# A nanobody against a DUF4411 domain-containing protein

The starting design is a 116-residue nanobody that rests all three of its CDR loops on its target, a DUF4411 domain-containing protein. Every structure and binding outcome here is a computational prediction, and none is a measurement.

Target sequence: MEKQERLFYKTIYCIDSNSLINITRYPGYPRELFPSIWNKLENMVNESELISQVEVFRELKRKEDKILEWCKQNKNMFKDINERQIKEVKNVKTKYNPNYWEMKTNDKSGHWADPWLISLSICEKTNTATIIIVTDEKNAENHIPYIANYFNIRCLNLIGFFKNIGIKC

Starting nanobody: QVQLVESGGGLVQPRGSLRLSCAASGFTSEPYSWSWYRQAPGKEREMVSTIYVVLEETNYSDSVKGRFTISRDNAKNTVYLHMNSLKPEDTAVYYCNALALEGVPWGQGTQVTVSS

Folding the sequences together gives this model.
């Protein structure tokens, strides 16, 4: 029974806005030149193996990066807010420095995706699903890896993500 | 305090039209989605339509699809339900709600009556 359950284990990647932007920049995979990589990403979106959160989409809209066109064609990867995420984001808040939280939430834009991405990751975690956050942020106070660790959610940087899904960098 | 107030209900003849409004106040941030529900006497409350703010998508129950339209005016913090080709079966109290950081507030409802 245990061995059979491990054969159906699924890994879901939750990706932040900077990592999405950097796909075309940091490993240098422009869509026009690397269609097979982008097809793999789209397949992962369609299989619910690559997800993100609607506040990440909102951040991408503000940055007006060219990745936004691809994101609009793959809107289903951006999971909308629900009541479970609202409950979990309140738990996530408790792990931030309060002054830092105040500063980020009082920003004129009012939209800061990090806590919502972590909240989504908590909500998607199941007995049969491993959740990994994709972020290039360092493991430092108030940053995604530091906060996610309180909830036993692993992080990979973008290069680590590509290696894990079998793409050579 | 978060508050939703519906208006625009009334008595209308069959095949007529109405526009319901749902005005919001007291939210610290914009709601993530808005929904219209309705409840006829002796029946369960049912979803009519939902509008999702960030992805800009709408959803309709099969019973109203093609006749009703949900829309949003962000500047007025108001959501509308445009009801056309009204039928006696549409008679109900119509409620709006919103999904927000503050919770899932509901309005008090507005009565729509379609004469038979």
């Amino acid at each position: 029974m245990e061995k059979q359950e491990r054969l159906f284990y699924k890994t879901i990647y939750c990706i932040d806005s900077n990592s999405l932007i950097n796909i075309t920049r940091y490993p240098g995979y422009p869509r026009e030149l690397f269609p097979s990589i982008w097809n793999k990403l789209e397949n992962m979106v369609n299989e619910s193996e690559l997800i993100s959160q609607v506040e990440v989409f909102r951040e991408l809209k503000r940055k007006e990066d060219k990745i936004l066109e691809w994101c609009k064609q793959n809107k289903n990867m951006f999971k909308d807010i629900n009541e479970r995420q609202i409950k979990e984001v309140k738990n996530v808040k408790t792990k931030y420095n309060p002054n830092y939280w105040e500063m980020k939430t009082n920003d004129k834009s009012g939209h800061w995706a990090d806590p919502w991405l972590i909240s989504l990751s908590i909500c998607e975690k199941t007995n049969t699903a491993t959740i990994i956050i994709v972020t290039d942020e360092k493991n430092a106070e108030n940053h995604i890896p530091y906060i996610a660790n309180y909830f036993n959610i692993r992080c990979l940087n973008l290069i680590g993500f590509f290696k894990n899904i079998g793409i050579k960098c | 305090q978060v508050q939703l107030v519906e208006s625009g209900g009334g008595l209308v003849q069959p095949r007529g039209s109405l526009r319901l409004s749902c005005a919001a106040s007291g939210f610290t941030s914009e709601p993530y989605s808005w929904s219209w529900y309705r409840q006829a006497p002796g029946k369960e409350r049912e979803m009519v339509s939902t509008i999702y703010v960030v992805l800009e998508e709408t959803n309709y129950s099969d019973s109203v699809k093609g006749r009703f339209t949900i829309s949003r005016d962000n500047a007025k913090n108001t959501v509308y339900l445009h009801m056309n080709s009204l039928k006696p079966e549409d008679t109900a109290v119509y409620y709006c709600n919103a999904l927000a950081l503050e919770g899932v507030p509901w309005g008090q409802g507005t009565q729509v009556t379609v004469s038979s």

Residues are numbered sequentially along each chain, without an antibody numbering scheme. In CDR1, the binder's Y32 lies against target I81 and W116. In CDR2, the binder's V54 meets the target's own V54 and R58. Binder L55 touches target V54 and F57 and makes a backbone hydrogen bond to K75, while binder E56 forms a salt bridge with target K61. From CDR3, L99 reaches target I81 and I86, L101 leans on target W116, and V104 sits against target E83.

Each candidate is built from the best design so far, the incumbent, and compared with it. Changes always refer to binder residues.

## CDR1 and CDR2 around target V54 and I81

The first candidate carries L55V, and predicted binding is reduced. Leucine lies against target V54 and F57, but with valine the nanobody has no reliable placement. Valine is shorter and branches next to the backbone, so it may fail to reach this nonpolar patch.

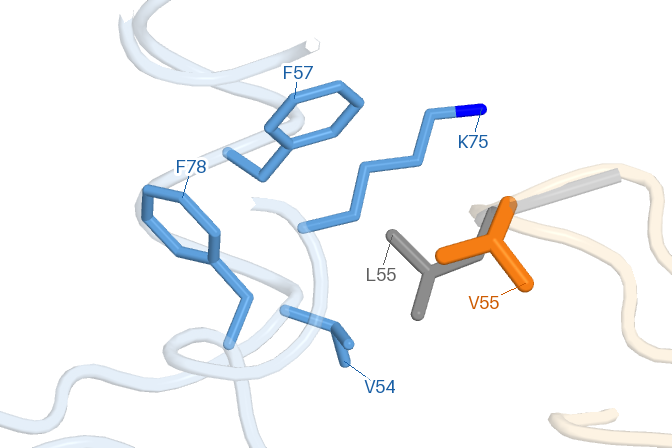
L55V, laid onto the earlier design's pose near target V54, F57 and K75, with the old side chain in gray, the new one in orange and target residues in blue. The close-ups each come from a single predicted structure, whose polar contacts are dashed; only those that persist from model to model count as bonds in the text.

With V54I, the design ranks higher and becomes the incumbent. Isoleucine meets the same target residues as valine, V54 and R58, and its extra carbon probably fills the space beside them more fully. Elsewhere, binder Y32 gains contact with target I86, and binder L99 with target E83.

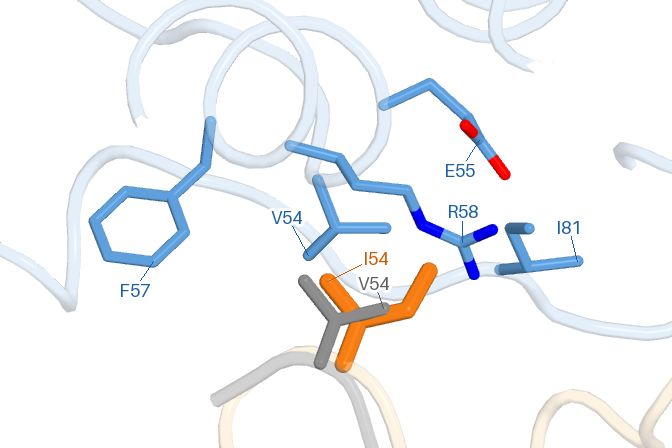
V54I beside target V54, F57 and R58.

Y32E, in CDR1, gives a much poorer predicted binder. The incumbent's tyrosine lies against target I81, I86 and W116, whereas the glutamate variant cannot be placed with confidence. A charged group is costly to bury among such nonpolar side chains, which likely contributes along with the loss of the ring.

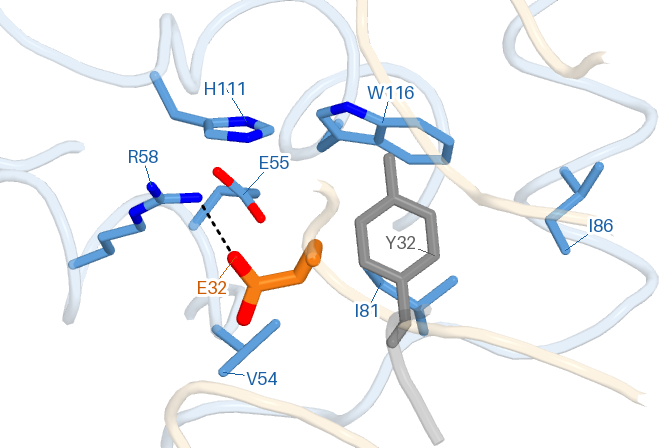
Y32E with target I81, I86 and W116.

Predicted binding is sharply reduced by L55A. No dependable complex emerges, although alanine retains the backbone atoms that hydrogen-bond to target K75. Together with the milder loss for valine, this suggests that the side chain's reach toward target V54 and F57 matters.

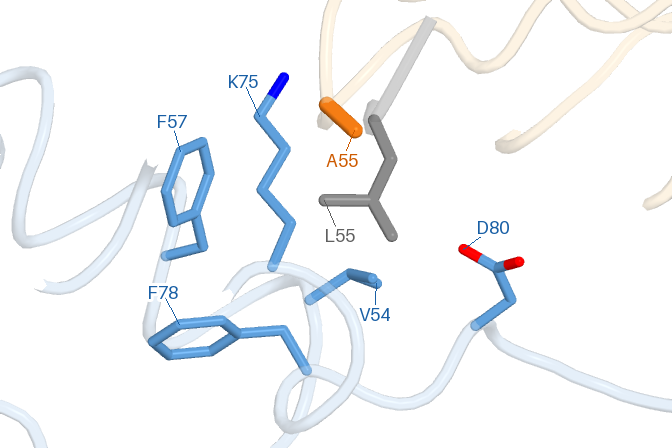
L55A near target V54, F57 and K75.

The next candidate combines Y32L, I54S, E56N and L101H, and it ranks far lower. Its position on the target is uncertain. It gives up the ring beside target I81, puts polar groups where nonpolar ones met target V54 and W116, and removes a charge that only grazes target K61 in this incumbent. No one change can be singled out.

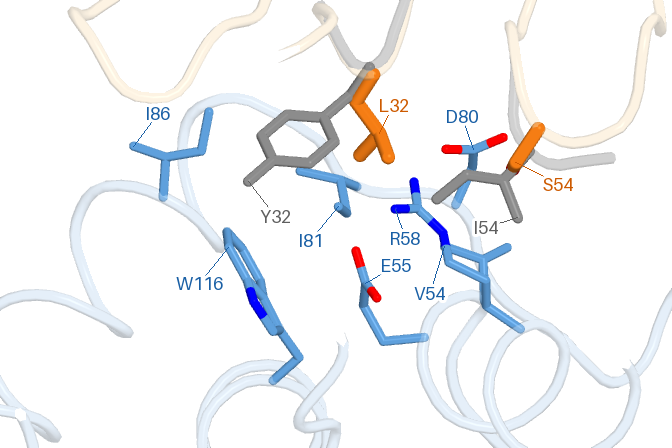
Y32L and I54S, laid onto the earlier design's pose near target V54, R58, I81 and W116.

## The target segment from D80 to I86

Y52W, I54F, L99E and V104F together make a far poorer predicted binder. In the incumbent, binder Y52 rests on target D80, and L99 lies along target I81, N82, E83 and I86. The variant finds no convincing seat. Larger rings at 52, 54 and 104 could crowd the interface, and glutamate at 99 could be repelled by target E83, but these effects cannot be separated.

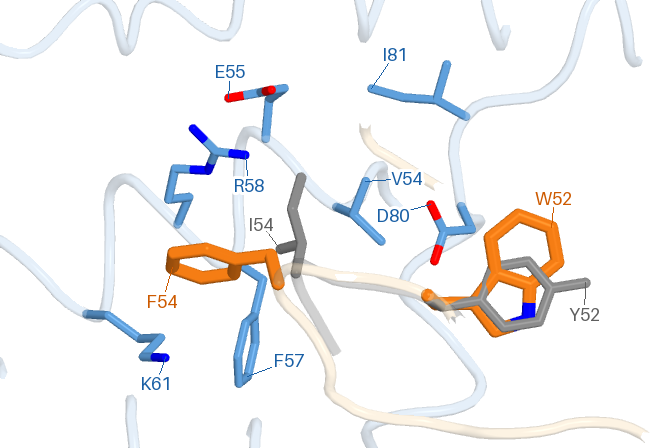
I54F and Y52W, laid onto the earlier design's pose near target V54, R58 and D80.

For Y52W, I54V, E56F and L101I, predicted binding is greatly reduced, and the pose is unresolved. The set enlarges the ring beside target D80, undoes the earlier gain at 54, removes the acid near target K61 and reshapes the side chain against target W116. Tryptophan at 52 is shared with the previous candidate, though neither isolates it.

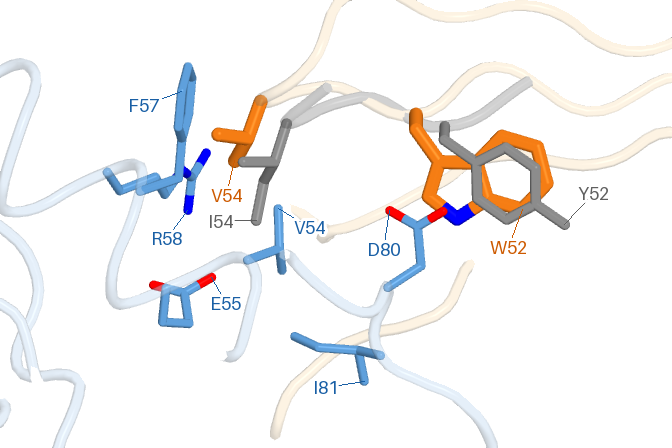
I54V and Y52W beside target V54, R58 and D80.

L99I, in CDR3, yields a better predicted binder and is carried forward. Leucine touches target I81, N82, E83 and I86, while isoleucine keeps steady contact only with N82. Binder Y32 also loses target I86 and W116. These contacts do not explain the gain, though branching next to the backbone might help the loop hold its shape.

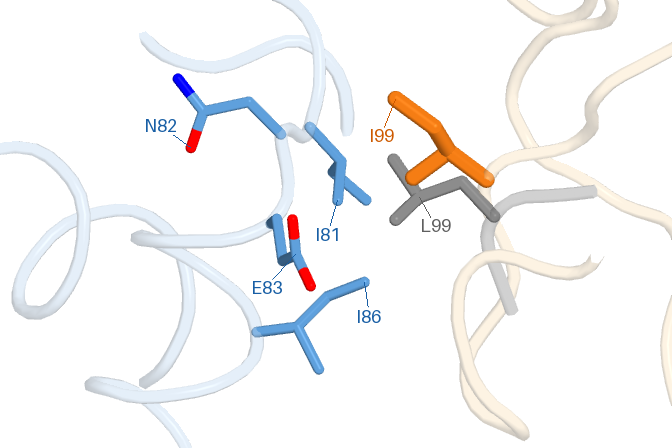
L99I alongside target I81, N82, E83 and I86.

## CDR2 between target R58, K61, K75 and D80

The E56Y candidate ranks far lower. In the current incumbent, the glutamate forms a salt bridge with target K61, and with tyrosine there is no trustworthy arrangement of the two proteins. Losing the complementary charge is a plausible cause, and the bulk of the ring may add to it.

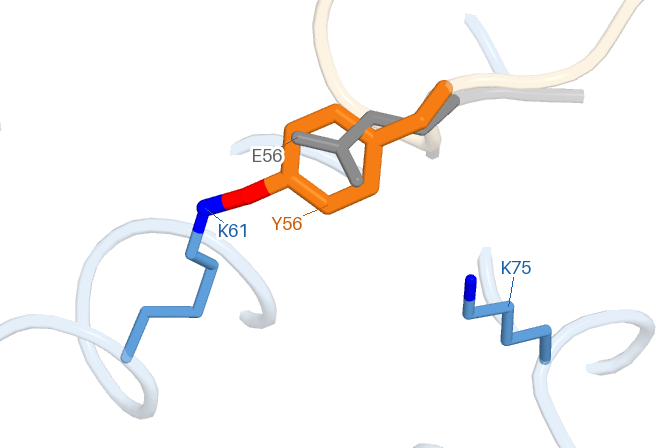
E56Y near target K61 and K75.

Predicted binding is heavily reduced when Y32M, I54N, L55G and V104A are made together. The nanobody no longer settles into a clear position. The set alters the contact with target I81 and strips away nonpolar surface facing target V54, F57 and E83. Given the result for alanine at 55, glycine is a likely contributor.

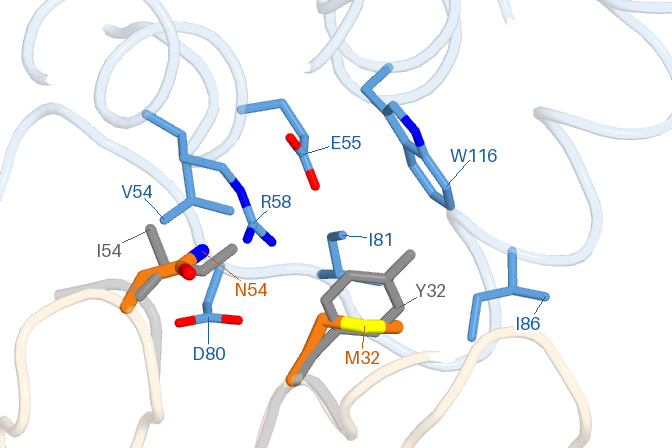
Y32M and I54N, laid onto the earlier design's pose near target V54, R58 and I81.

Y32F, I54L, L55I and I99L produce a much poorer predicted binder, with no reliable pose. Each change is chemically conservative: one removes a hydroxyl near target I81, and the others swap leucine and isoleucine beside target V54, F57 and N82. Nonpolar character alone seems insufficient, and the position of a branch may matter, although the individual effects are unknown.

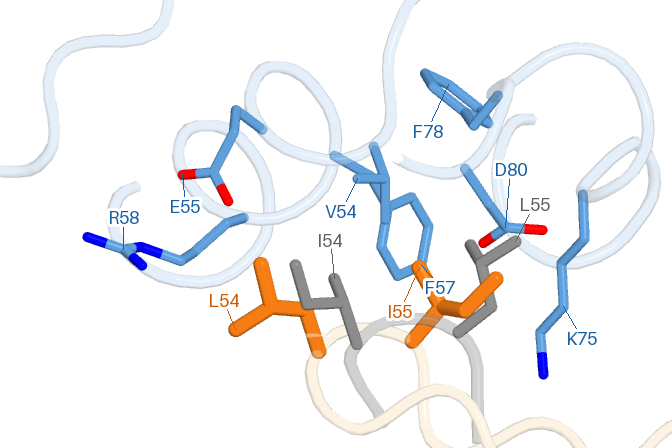
I54L and L55I beside target V54, F57, R58 and K75.

Made alone, the reversal I54V ranks lower. Valine still touches target V54 and R58, just as isoleucine does. The preference for isoleucine therefore holds with I99 present, which supports the idea of a snugger fit against the same neighbors.

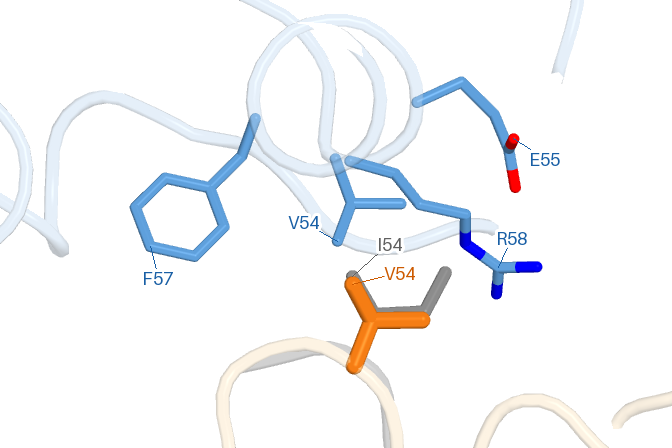
I54V next to target V54, F57 and R58.

A candidate with Y52F, I54V, L55P and E57L ranks far lower, and its placement is uncertain. Proline replaces the leucine against target V54 and F57 and constrains the backbone where it bonds to K75, making it a reasonable suspect. However, valine at 54 is already disfavored, and the side chains meeting target D80 and K75 change too.

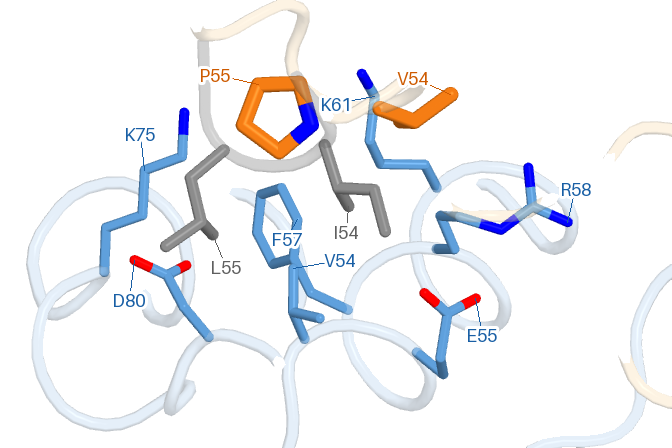
I54V and L55P near target V54, F57, R58 and K75.

With I54N alone, predicted binding is strongly reduced. Isoleucine's contacts with target V54 and R58 give way to a complex that cannot be modelled with confidence. Asparagine is close in size but polar, so this site appears to need a hydrocarbon side chain, plausibly to cover the valine and the arginine's aliphatic stem.

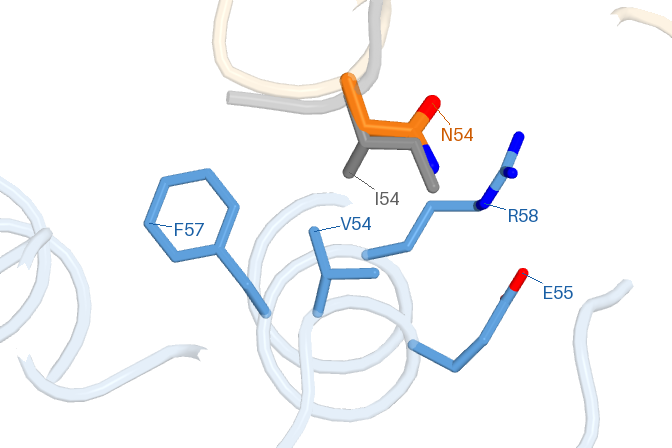
I54N, laid onto the earlier design's pose beside target V54 and R58.

Predicted binding is improved by E57Q, and this candidate takes over as the incumbent. Both glutamate and glutamine lie against target K75, and neither makes a salt bridge with it. The contacts leave the gain unexplained, but the negative charge appears dispensable here despite the neighboring lysine.

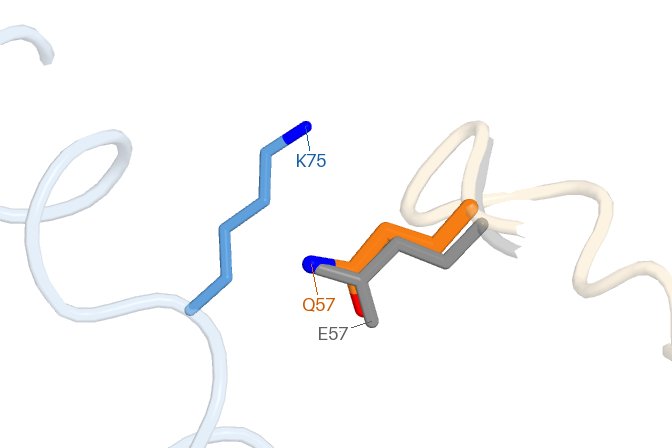
E57Q beside target K75.

Y52N makes a far poorer predicted binder. Asparagine forms a hydrogen bond to target D80, where tyrosine rested against it. Meanwhile, binder Y32 picks up target E55, and binder I99 loses target N82. The new bond apparently cannot make up for the ring, whose broad surface may help seat the nanobody.

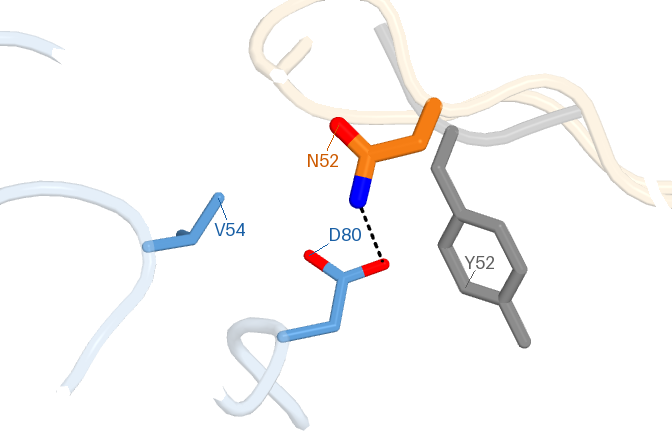
Y52N with target D80 and V54.

## Contacts across the three loops

The combination of P31I, Y52F, Q57T and V104I ranks higher and replaces the incumbent. Phenylalanine keeps the contact with target D80, so the hydroxyl at 52 is not essential in this setting. I104 stays against target E83, T57 only brushes target K75, and position 31 has no steady target contact before or after.

Binder E30 now forms a salt bridge with target R58, while also approaching the like charge of target E55, and binder I99 loses its steady contact with target N82. Removing the neighboring proline may let E30 reposition, but no individual change can be credited.

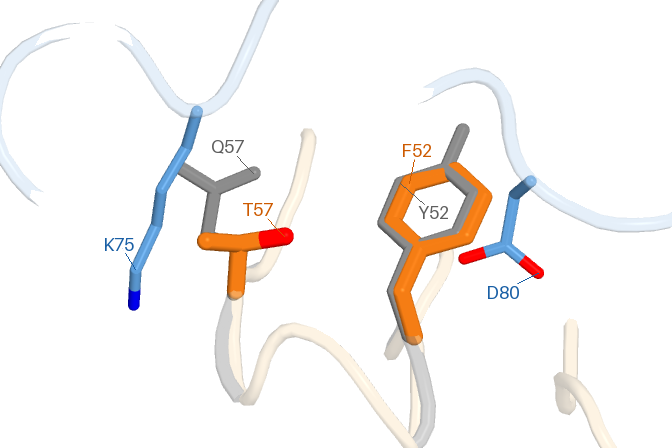
Y52F and Q57T near target D80 and K75.

Y32S, I54V, I99L and A100S together leave predicted binding greatly reduced. S32 still touches target I81, V54 keeps target V54 and R58, and S100 skims target I86 as alanine did. L99 contacts target I81, N82 and I86 more steadily than isoleucine, and binder E30 is no longer close to target E55. These contacts do not account for the loss, though the set undoes the earlier gains at 54 and 99 and removes the ring at 32.

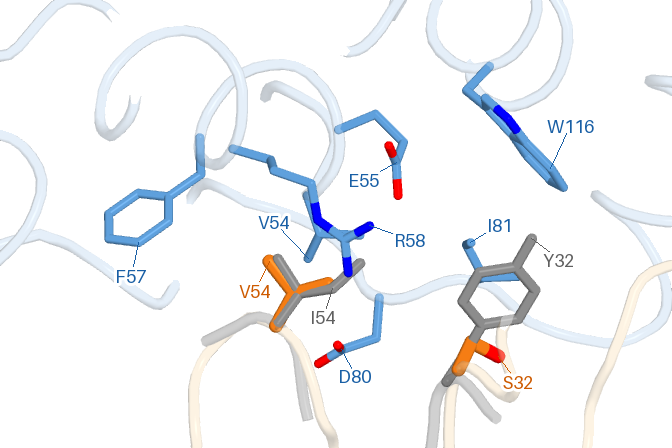
I54V and Y32S near target V54, R58, I81 and W116.

## The assembled interface

The best design overall is the incumbent formed by P31I, Y52F, Q57T and V104I. Relative to the start it carries P31I, Y52F, V54I, E57T, L99I and V104I. It ranks far higher than the starting nanobody, and its interface is predicted with confidence.

Final nanobody: QVQLVESGGGLVQPRGSLRLSCAASGFTSEIYSWSWYRQAPGKEREMVSTIFVILETTNYSDSVKGRFTISRDNAKNTVYLHMNSLKPEDTAVYYCNAIALEGIPWGQGTQVTVSS

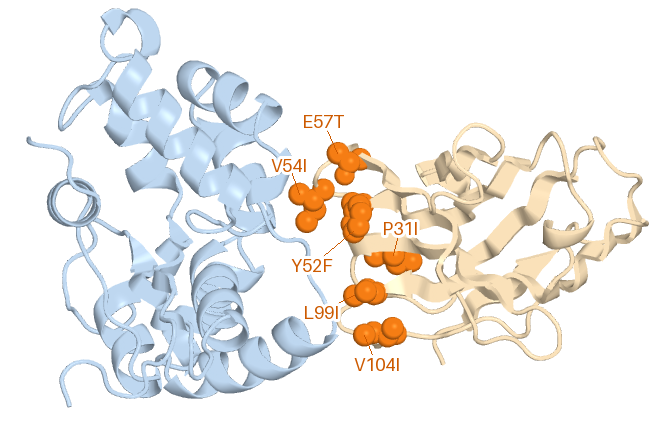
The whole final complex, with the target in pale blue, the binder in pale orange and side chains that differ from the start as orange spheres.

## What the target asks of a binder

The predictions favor a closely fitted nonpolar center in CDR2: isoleucine at binder position 54 against target V54 and R58, and leucine at 55 against target V54 and F57, with its backbone bonded to K75. They also favor keeping aromatic rings on either side, tyrosine at 32 against target I81 and phenylalanine or tyrosine at 52 against target D80.

Charge appears useful in specific places. Glutamate at binder position 56 pairs with target K61, and glutamate at 30 pairs with target R58, although the latter is not tested alone. Position 57 does well with a neutral polar side chain.

In CDR3, isoleucine is preferred to leucine at 99 despite touching the target less. The best design also sets L101 against target I86 and W116 and I104 against target E83, though neither position is varied in isolation.

The predictions argue against shortening 54 or 55, making 54 polar, placing an acid at 32, replacing the acid at 56 with a ring, or trading the ring at 52 for a small hydrogen-bonding group. They favor preserving the shape of the CDR2 contacts, since even a small trim there lowers predicted binding.